Researcher: The surface this binder covers is a patch of helices and loops on a LysR family transcriptional regulator from Moraxellaceae. The binder is a 66-residue minibinder.

Target sequence: MNRRISLRQMEYFVGTAKHGSILAASEEVHISSPSISAAIAHIEKELEVQLFIRQHAKGLQLTPVGELLKKKCQRILDETSDLYAWAAEISSEVKGKLKLGCYIGAAPTLYSEVIQHYSQTFEQVEIDLNLDTPRMLMMSLLSNKLDLALTFDLQIDEKQVNFQPLASLPPYALVAANHPLASEKSVSLKTLSKLPMVLLDIPYSYEYFLSLFEQQGLTPNIHTQSHYVEIVKTMVANELGYSIFNTRPRVNTAMDGKELVRIPIQGNLRPMKIGIMTPINAHNTLLVKSFIQHCQRCFADGNIPGMSAL

Starting binder: IEEFLRRLRFVSHFRNRDREFFFFLDERGDLYLYYRDRSNGDDDDYFLYYFDNDTGRPVLIFRRRR

Computed backbone of the complex, before any changes:
């Protein structure tokens, strides 16, 4: 077998493609520009392909074959990193950097009792925490910017991700403490549909909230909307309308300190499930497995970390 | 205080009776509320809050009465 392309040469190629410049790549990896150029030329010779073209004012650009080879080389380099991680797993220590996504609306409930608790238990682990919306977490996970995400089961594509549920979170109505509904034990969607709604209009969550009404043949009266959980809560606390949420932080106040009240919604409504999302084809390192197991322990016996009962 | 708010990006505004709410983001995406309350009749109260995502609590940064 005449396999003449080295992992080092693949790394130099991928680095050059990333920076669009041999000089910039040489500065990042601390290798001479001639050595990087030779590595690229060697790959082109061995595979009988052209990987780059020089474009005026743009520097080096990948050819169509170069784009495909970059993806293949990156996969090989990633699998080599997985081998080193596997070897470290034999030493029976959990350590390294965990790229963790978390739904921003759940962060106030999960940060202390799950995420920070994990860091205190596994002191050699560095958590790189990214707070974002469910759609952005999905995109970051699929682009390998995250190892896993704590998020909702909204618009799951089972061909691209795995989802491990941890808890079910039924929807509830959120109202100001002085709202007429605040003293009610429950409320119907029919009643809510006649009242002004302040809608959290984050993609995926927006569709979920609307679907609750549509499945009963109802149309909500959307008075206003916002992408920001705390803006919606502050509007609700200041009598612009009700909203619907699923997470139940122990602190139930708006940004201006006004109290909010949660009211169960009547019916058999589809809950949101909070859980762990991973890419369908990901290697579950010891680090990722230890975090998943930690989450399972935190949610064991019906416990929902950082959340109040309805 | 005014100079601090000038560095932030305005996001949203609403009014409810004697209260007026202005929301801002910093470059990291952290949310701030600047809020004026005229319900006391004699003086305006001005508040600046920061939302701490770690604790889920608003943090009062500044209060001024005029």
């Amino acid at each position: 077998m005449n396999r003449r392309i080295s992992l080092r040469q693949m790394e130099y190629f991928v680095g050059t493609a990333k920076h669009g410049s041999i000089l910039a790549a040489s500065e990042e990896v601390h290798i001479s520009s001639p050595s990087i150029s030779a590595a690229i030329a060697h790959i082109e010779k061995e595979l009988e392909v052209q990987l780059f073209i020089r474009q005026h004012a743009k520097g080096l650009q990948l050819t169509p074959v170069g784009e495909l080879l970059k993806k293949k080389c990156q996969r090989i380099l990633d699998e080599t990193s997985d081998l080193y991680a596997w070897a470290a797993e034999i030493s029976s220590e959990v350590k390294g950097k965990l790229k963790l996504g978390c739904y921003i609306g759940a962060a106030p409930t999960l940060y202390s009792e799950v995420i920070q608790h994990y860091s205190q238990t596994f002191e050699q682990v560095e958590i790189d925490l990214n707070l974002d919306t469910p759609r952005m977490l999905m995109m970051s996970l699929l682009s390998n910017k995250l190892d896993l995400a704590l998020t909702f089961d909204l618009q799951i594509d089972e061909k691209q991700v795995n989802f491990q549920p941890l808890a079910s979170l039924p929807p509830y109505a959120l109202v100001a403490a002085n709202h007429p509904l605040a003293s009610e034990k429950s409320v119907s969607l029919k009643t809510l549909s006649k009242l002004p709604m302040v809608l959290l209009d984050i993609p995926y969550s927006y569709e979920y909230f609307l679907s609750l009404f549509e499945q009963q043949g109802l149309t909500p009266n959307i008075h206003t909307q916002s992408h920001y959980v705390e803006i919606v809560k502050t509007m609700v606390a200041n009598e612009l309308g009700y909203s619907i949420f699923n997470t139940r932080p122990r602190v139930n106040t708006a940004m201006d300190g006004k109290e909010l009240v949660r009211i169960p919604i009547q019916g058999n409504l589809r809950p949101m499930k909070i859980g762990i999302m991973t890419p369908i084809n990901a290697h579950n390192t010891l680090l990722v497995k230890s975090f998943i197991q930690h989450c399972q322990r935190c949610f064991a016996d019906g416990n929902i970390p950082g959340m109040s009962a309805l | 205080i005014e100079e601090f708010l000038r560095r932030l990006r305005f996001v949203s505004h609403f009014r409810n009776r004697d209260r007026e709410f202005f929301f801002f983001l910093d470059e990291r995406g952290d949310l701030y509320l600047y809020y004026r309350d005229r319900s006391n009749g004699d003086d305006d109260d001005y508040f600046l809050y920061y939302f701490d995502n770690d604790t889920g609590r608003p943090v009062l940064i500044f209060r001024r009465r005029r």

How do they meet?

Modeller: The binder lays its strands across the target's Tyr228, Ile231, Thr234, Met235 and Met255, with Asn238, Glu239 and Asp256 alongside. Every structure and change in binding here is predicted, not measured. Each trial mutates the baseline, meaning the best binder so far, and is compared with it.

Researcher: Does binding get worse or better with Glu20Asp?

Modeller: Most likely neither, so the baseline stays. Position 20, in the binder's second strand, has no lasting contact with the target as either residue, and the shorter side chain keeps its charge.

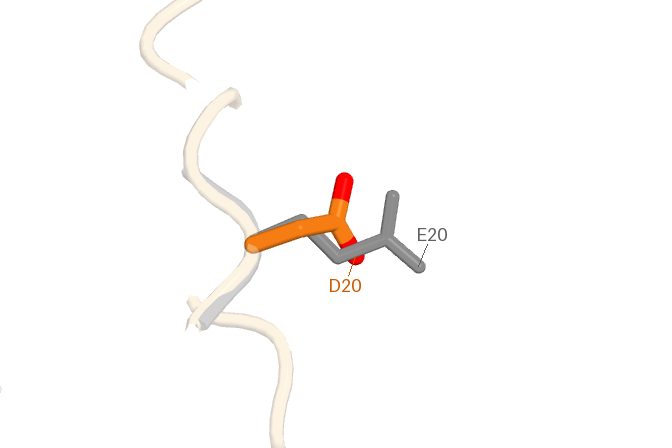
Glu20Asp, with the old side chain gray and the new one orange; target residues, blue in these close-ups, are too distant to appear. These views use one predicted model apiece and draw its polar contacts as dashes; a bond that most other predictions lack is treated as absent in the text.

Researcher: If Asn16Asp were made, would binding suffer?

Modeller: Yes, it is predicted to suffer badly, and the mutation is dropped. Asn16, in the first strand, rests against the target's Asn238 and hydrogen-bonds to its backbone. The variant has no reliable placement, so its contacts are unknown. Aspartate cannot donate a side-chain hydrogen bond, and its charge may be unwelcome near the target's Glu239.

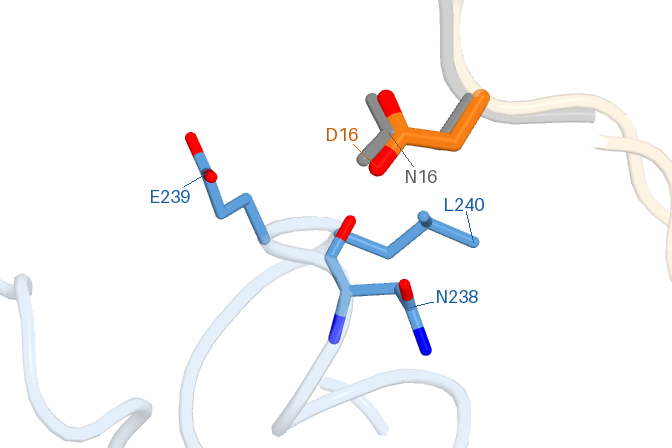
Asn16Asp laid onto the earlier design's pose, beside target Asn238, Glu239 and Leu240.

Researcher: What verdict would you give Asn16Ala?

Modeller: Favourable; predicted binding goes up, and this becomes the baseline. Alanine gives up the backbone hydrogen bond and only grazes the target's Asn238 and Leu240, while binder Arg19 gains a hydrogen bond to Asn238. The original bond thus seems dispensable, which points to charge as aspartate's likelier problem.

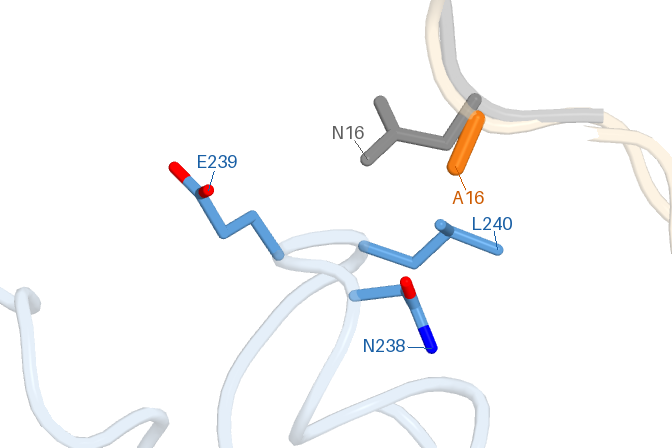
Asn16Ala with target Asn238, Glu239 and Leu240.

Researcher: Is binding worse or better with Ser12Gln?

Modeller: Better, most likely, and it is carried forward. Serine, in the first strand, hardly reaches the target's Ile231 and Met235. Glutamine lies against both and hydrogen-bonds to the target's Ser226 and Gln225 backbone. Its extra length and amide tip plausibly explain the gain, which comes even though binder Arg19 loses its hydrogen bond.

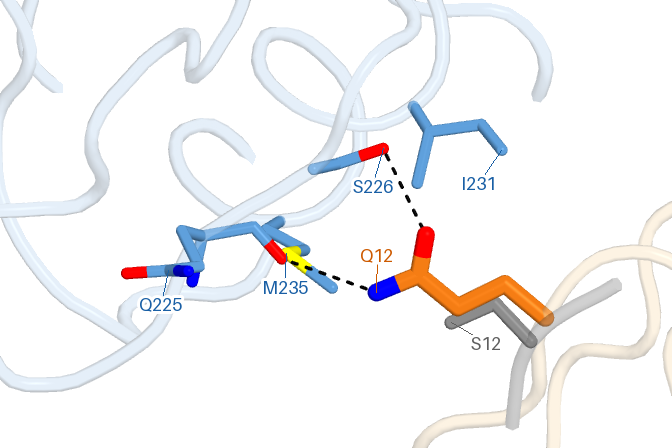
Ser12Gln with target Gln225, Ser226, Ile231 and Met235.

Researcher: Would Tyr49Trp hurt binding?

Modeller: No, it is expected to hold steady, so tyrosine stays. In the fourth strand, Tyr49 only brushes the target's Met255 and Asp256. The larger indole makes fuller contact with both, without evident benefit.

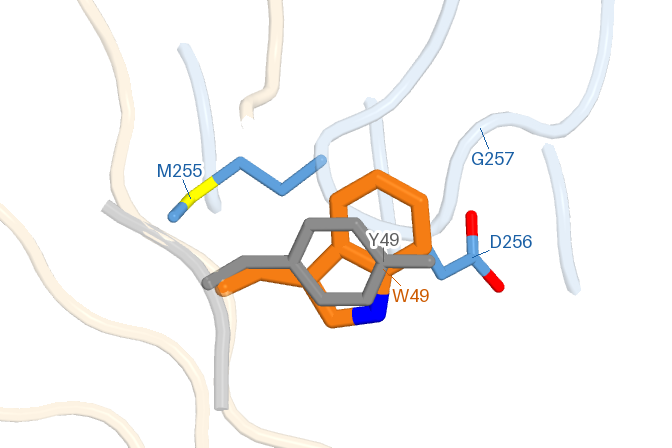
Tyr49Trp with target Met255, Asp256 and Gly257.

Researcher: What is your verdict on Asp54Val?

Modeller: Neutral; computed binding is flat, and the baseline stands. This loop residue leans on the target's Tyr111 either way, so that contact seems indifferent to whether the side chain is charged or hydrophobic.

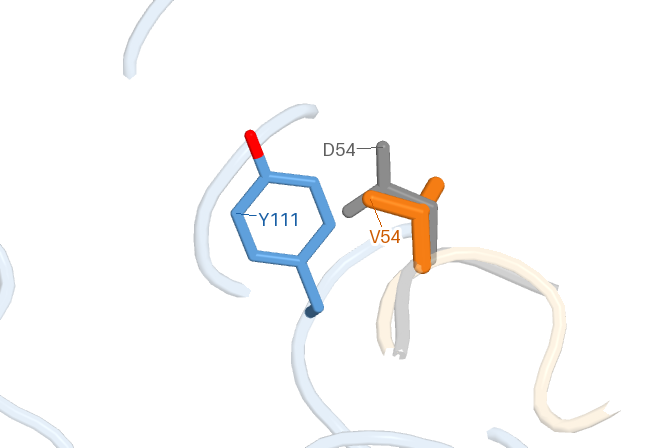
Asp54Val beside target Tyr111.

Researcher: Does binding get worse or better with Tyr35Arg and Pro58Val together?

Modeller: Better, most likely, and both join the baseline. In the third strand, Tyr35 merely rests against the target's Asp256, whereas arginine forms a salt bridge with it. In the fifth, valine keeps proline's contact with target Met255, and generally suits a strand better.

Elsewhere, binder Arg19 regains its hydrogen bond to target Asn238, binder Tyr49 settles against target Met255, and binder Thr55 meets target Tyr111, while binder Phe21 leaves target Asp256. The salt bridge is an appealing explanation, but neither mutation can be credited separately.

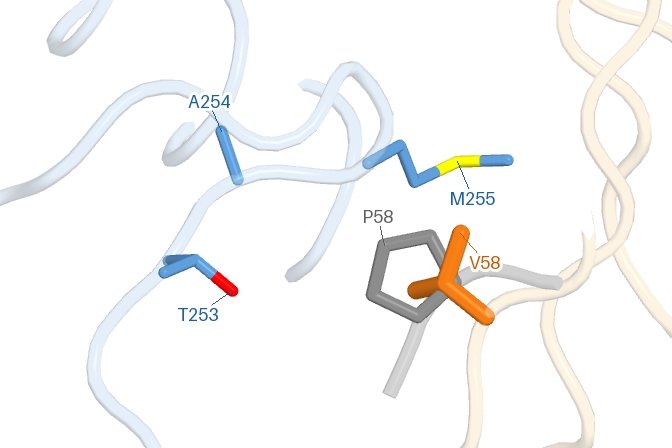
Pro58Val with target Thr253, Ala254 and Met255.

Researcher: If Arg19Lys were made, would binding suffer?

Modeller: No, the prediction holds steady, and arginine stays. Lysine at this second-strand position loses the hydrogen bond to the target's Asn238 and still puts a positive charge near the target's Lys258. That bond apparently contributes little.

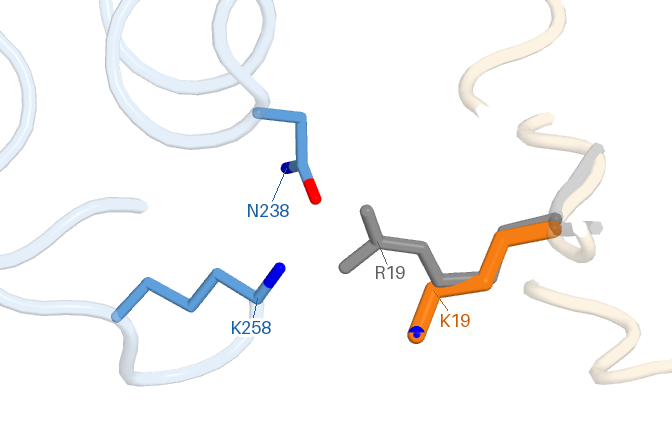
Arg19Lys with target Asn238 and Lys258.

Researcher: What verdict would you give Phe51His?

Modeller: Neutral; modelled binding is level, so it is not adopted. Both rings sit against the target's Glu230 and Met255 from the fourth strand. A partly charged, partly hydrophobic spot may accommodate either.

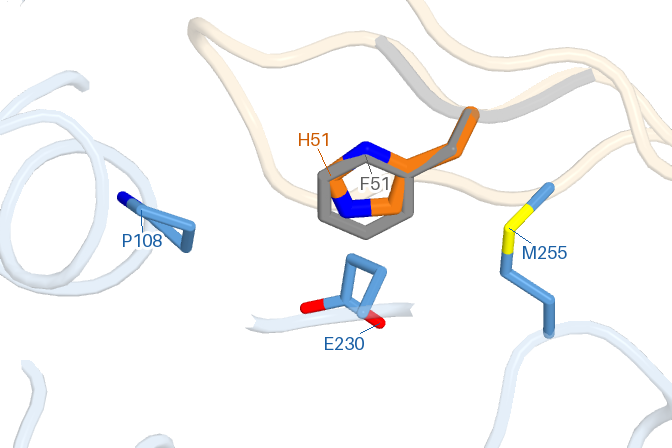
Phe51His with target Pro108, Glu230 and Met255.

Researcher: Does Leu33Arg make binding worse or better?

Modeller: Much worse, most likely, so leucine stays. Leu33, in the third strand, lies against the target's Met255 and Asp256. Arginine keeps both contacts and adds a salt bridge to Asp256, but binder Phe23 loses touch with Met255. I infer that a long, charged side chain disturbs the hydrophobic cluster there, costing more than the bridge returns, especially with binder Arg35 already serving that aspartate.

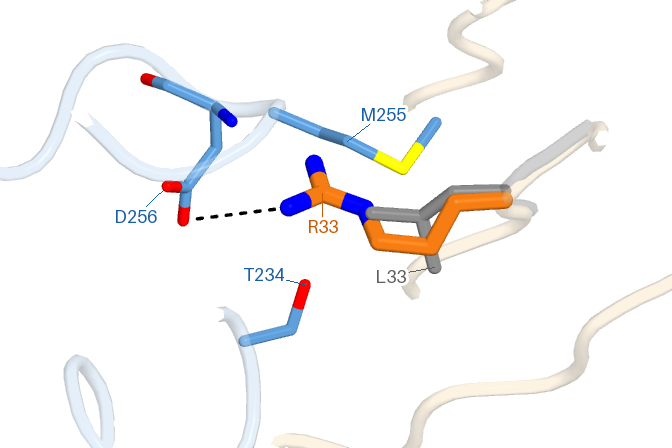
Leu33Arg with target Thr234, Met255 and Asp256.

Researcher: Would binding suffer with Asp54Val on the present baseline?

Modeller: No, it is predicted to stay much the same, and aspartate remains. Valine keeps the contact with the target's Tyr111 and now also reaches its Leu129 and Leu131. The contacts don't explain why this added hydrophobic surface brings no gain.

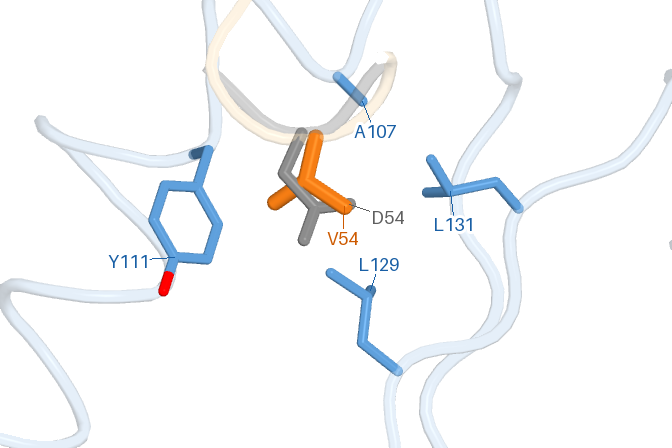
Asp54Val with target Ala107, Tyr111, Leu129 and Leu131.

Researcher: And your verdict on Asn53Val?

Modeller: Neutral; expected binding is flat, and the baseline is unchanged. In the same loop, Asn53 touches the target's Ile104, and valine adds the target's Leu131. The chemistry matches, but this edge of the interface may matter little.

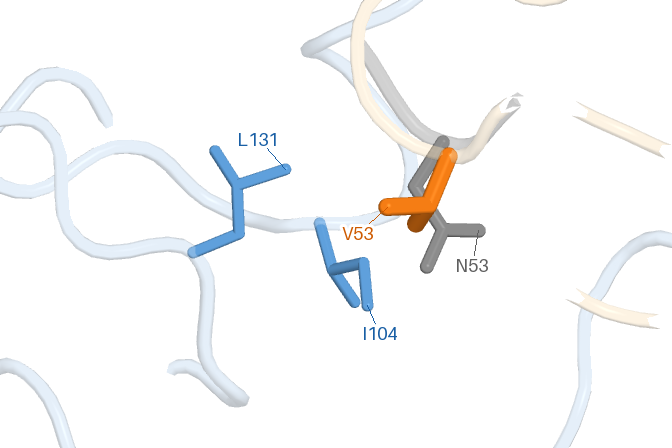
Asn53Val with target Ile104 and Leu131.

Researcher: Is binding worse or better with Tyr49Trp on this baseline?

Modeller: Most likely neither, so it is left out. Tyrosine already lies against the target's Met255 and Asp256, and tryptophan meets the same residues. The smaller ring seems sufficient.

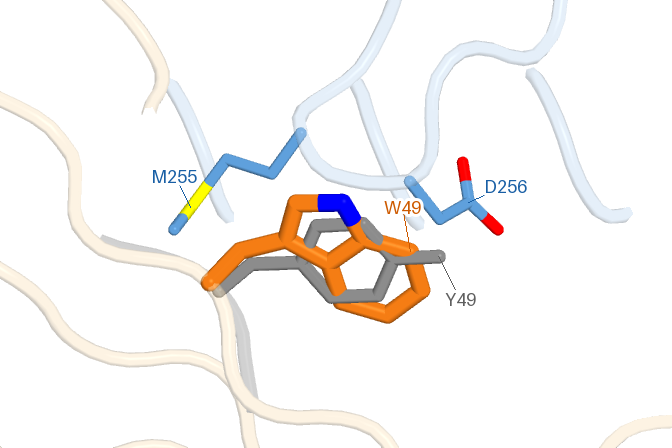
Tyr49Trp with target Met255 and Asp256.

Researcher: If Tyr49Trp and Asn53Val were combined, would binding suffer?

Modeller: No, it should hold steady by prediction, and neither is kept. Tryptophan retains the target's Met255 and Asp256, position 53 shifts from the target's Ile104 to its Leu131, and binder Arg19 loses its hydrogen bond to target Asn238. The pair does no more than either alone.

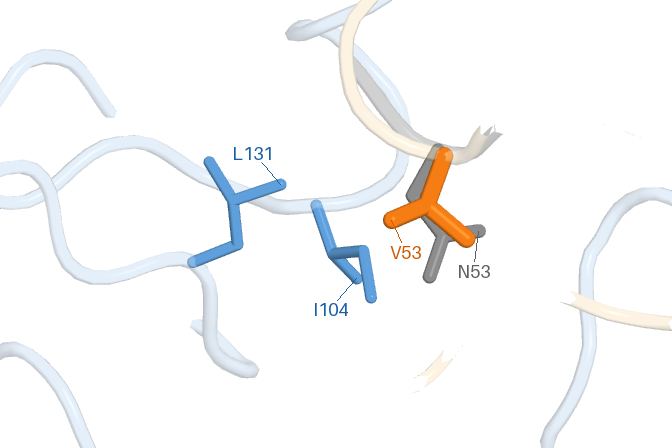
Asn53Val with target Ile104 and Leu131.

Researcher: What verdict would you give Leu60Phe?

Modeller: Neutral; computed binding barely moves, so leucine stays. Neither side chain engages the target consistently from this fifth-strand position, which probably leaves the ring nothing to add.

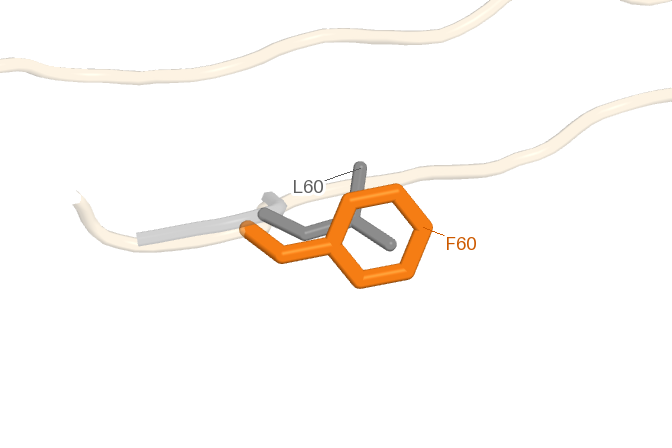
Leu60Phe, with no target residue near enough to draw.

Researcher: Does binding get worse or better with Asp54Val plus Phe62Tyr?

Modeller: Most likely neither, and the baseline stands. Position 54 contacts the target's Tyr111 before and after. Position 62, in the fifth strand, stays out of regular contact with the target, with or without the hydroxyl.

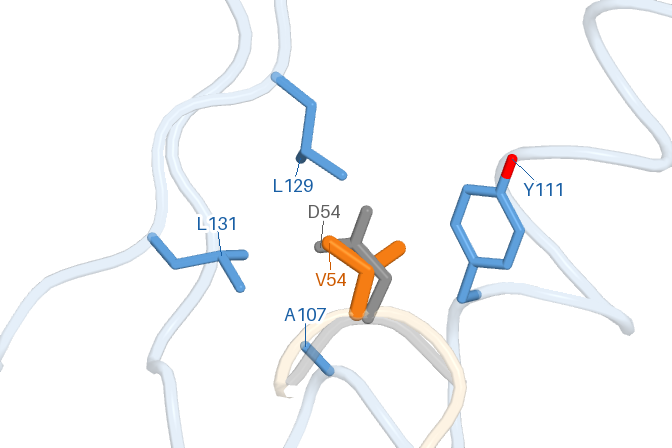
Asp54Val with target Ala107, Tyr111, Leu129 and Leu131.

Researcher: Which design is best overall?

Modeller: The one carrying Ser12Gln, Asn16Ala, Tyr35Arg and Pro58Val. It is predicted to bind far better than the start, with a confidently modelled interface.

Final binder: IEEFLRRLRFVQHFRARDREFFFFLDERGDLYLYRRDRSNGDDDDYFLYYFDNDTGRVVLIFRRRR

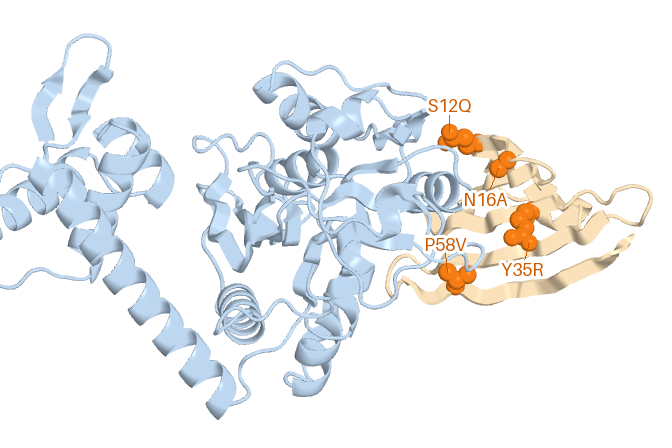
The final complex, target pale blue and binder pale orange, with side chains that differ from the start as orange spheres.

Researcher: So what does this target want from a binder?

Modeller: The predictions favor a hydrophobic strand face with polar partners around it. Binder Val11 and Leu25 cover target Tyr228, while binder Phe14, Phe21, Phe23 and Leu31 spread over target Ile231, Thr234 and Met235. These go unmutated, so their role rests on contacts alone. Target Met255 is ringed by binder Phe23, Leu31, Leu33, Tyr49, Phe51 and Val58.

Binder position 12 prefers a long amide reaching target Gln225 and Ser226, and position 16 a small, uncharged residue. Binder Arg17 and Arg35 pair with target Glu239 and Asp256, though Arg35 is favored only in company with Val58.

Avoid aspartate at binder position 16 and arginine at 33, even with a salt bridge on offer. A bigger ring at 49 or valine at 53 or 54 brings no predicted gain, so added contact alone is a poor guide.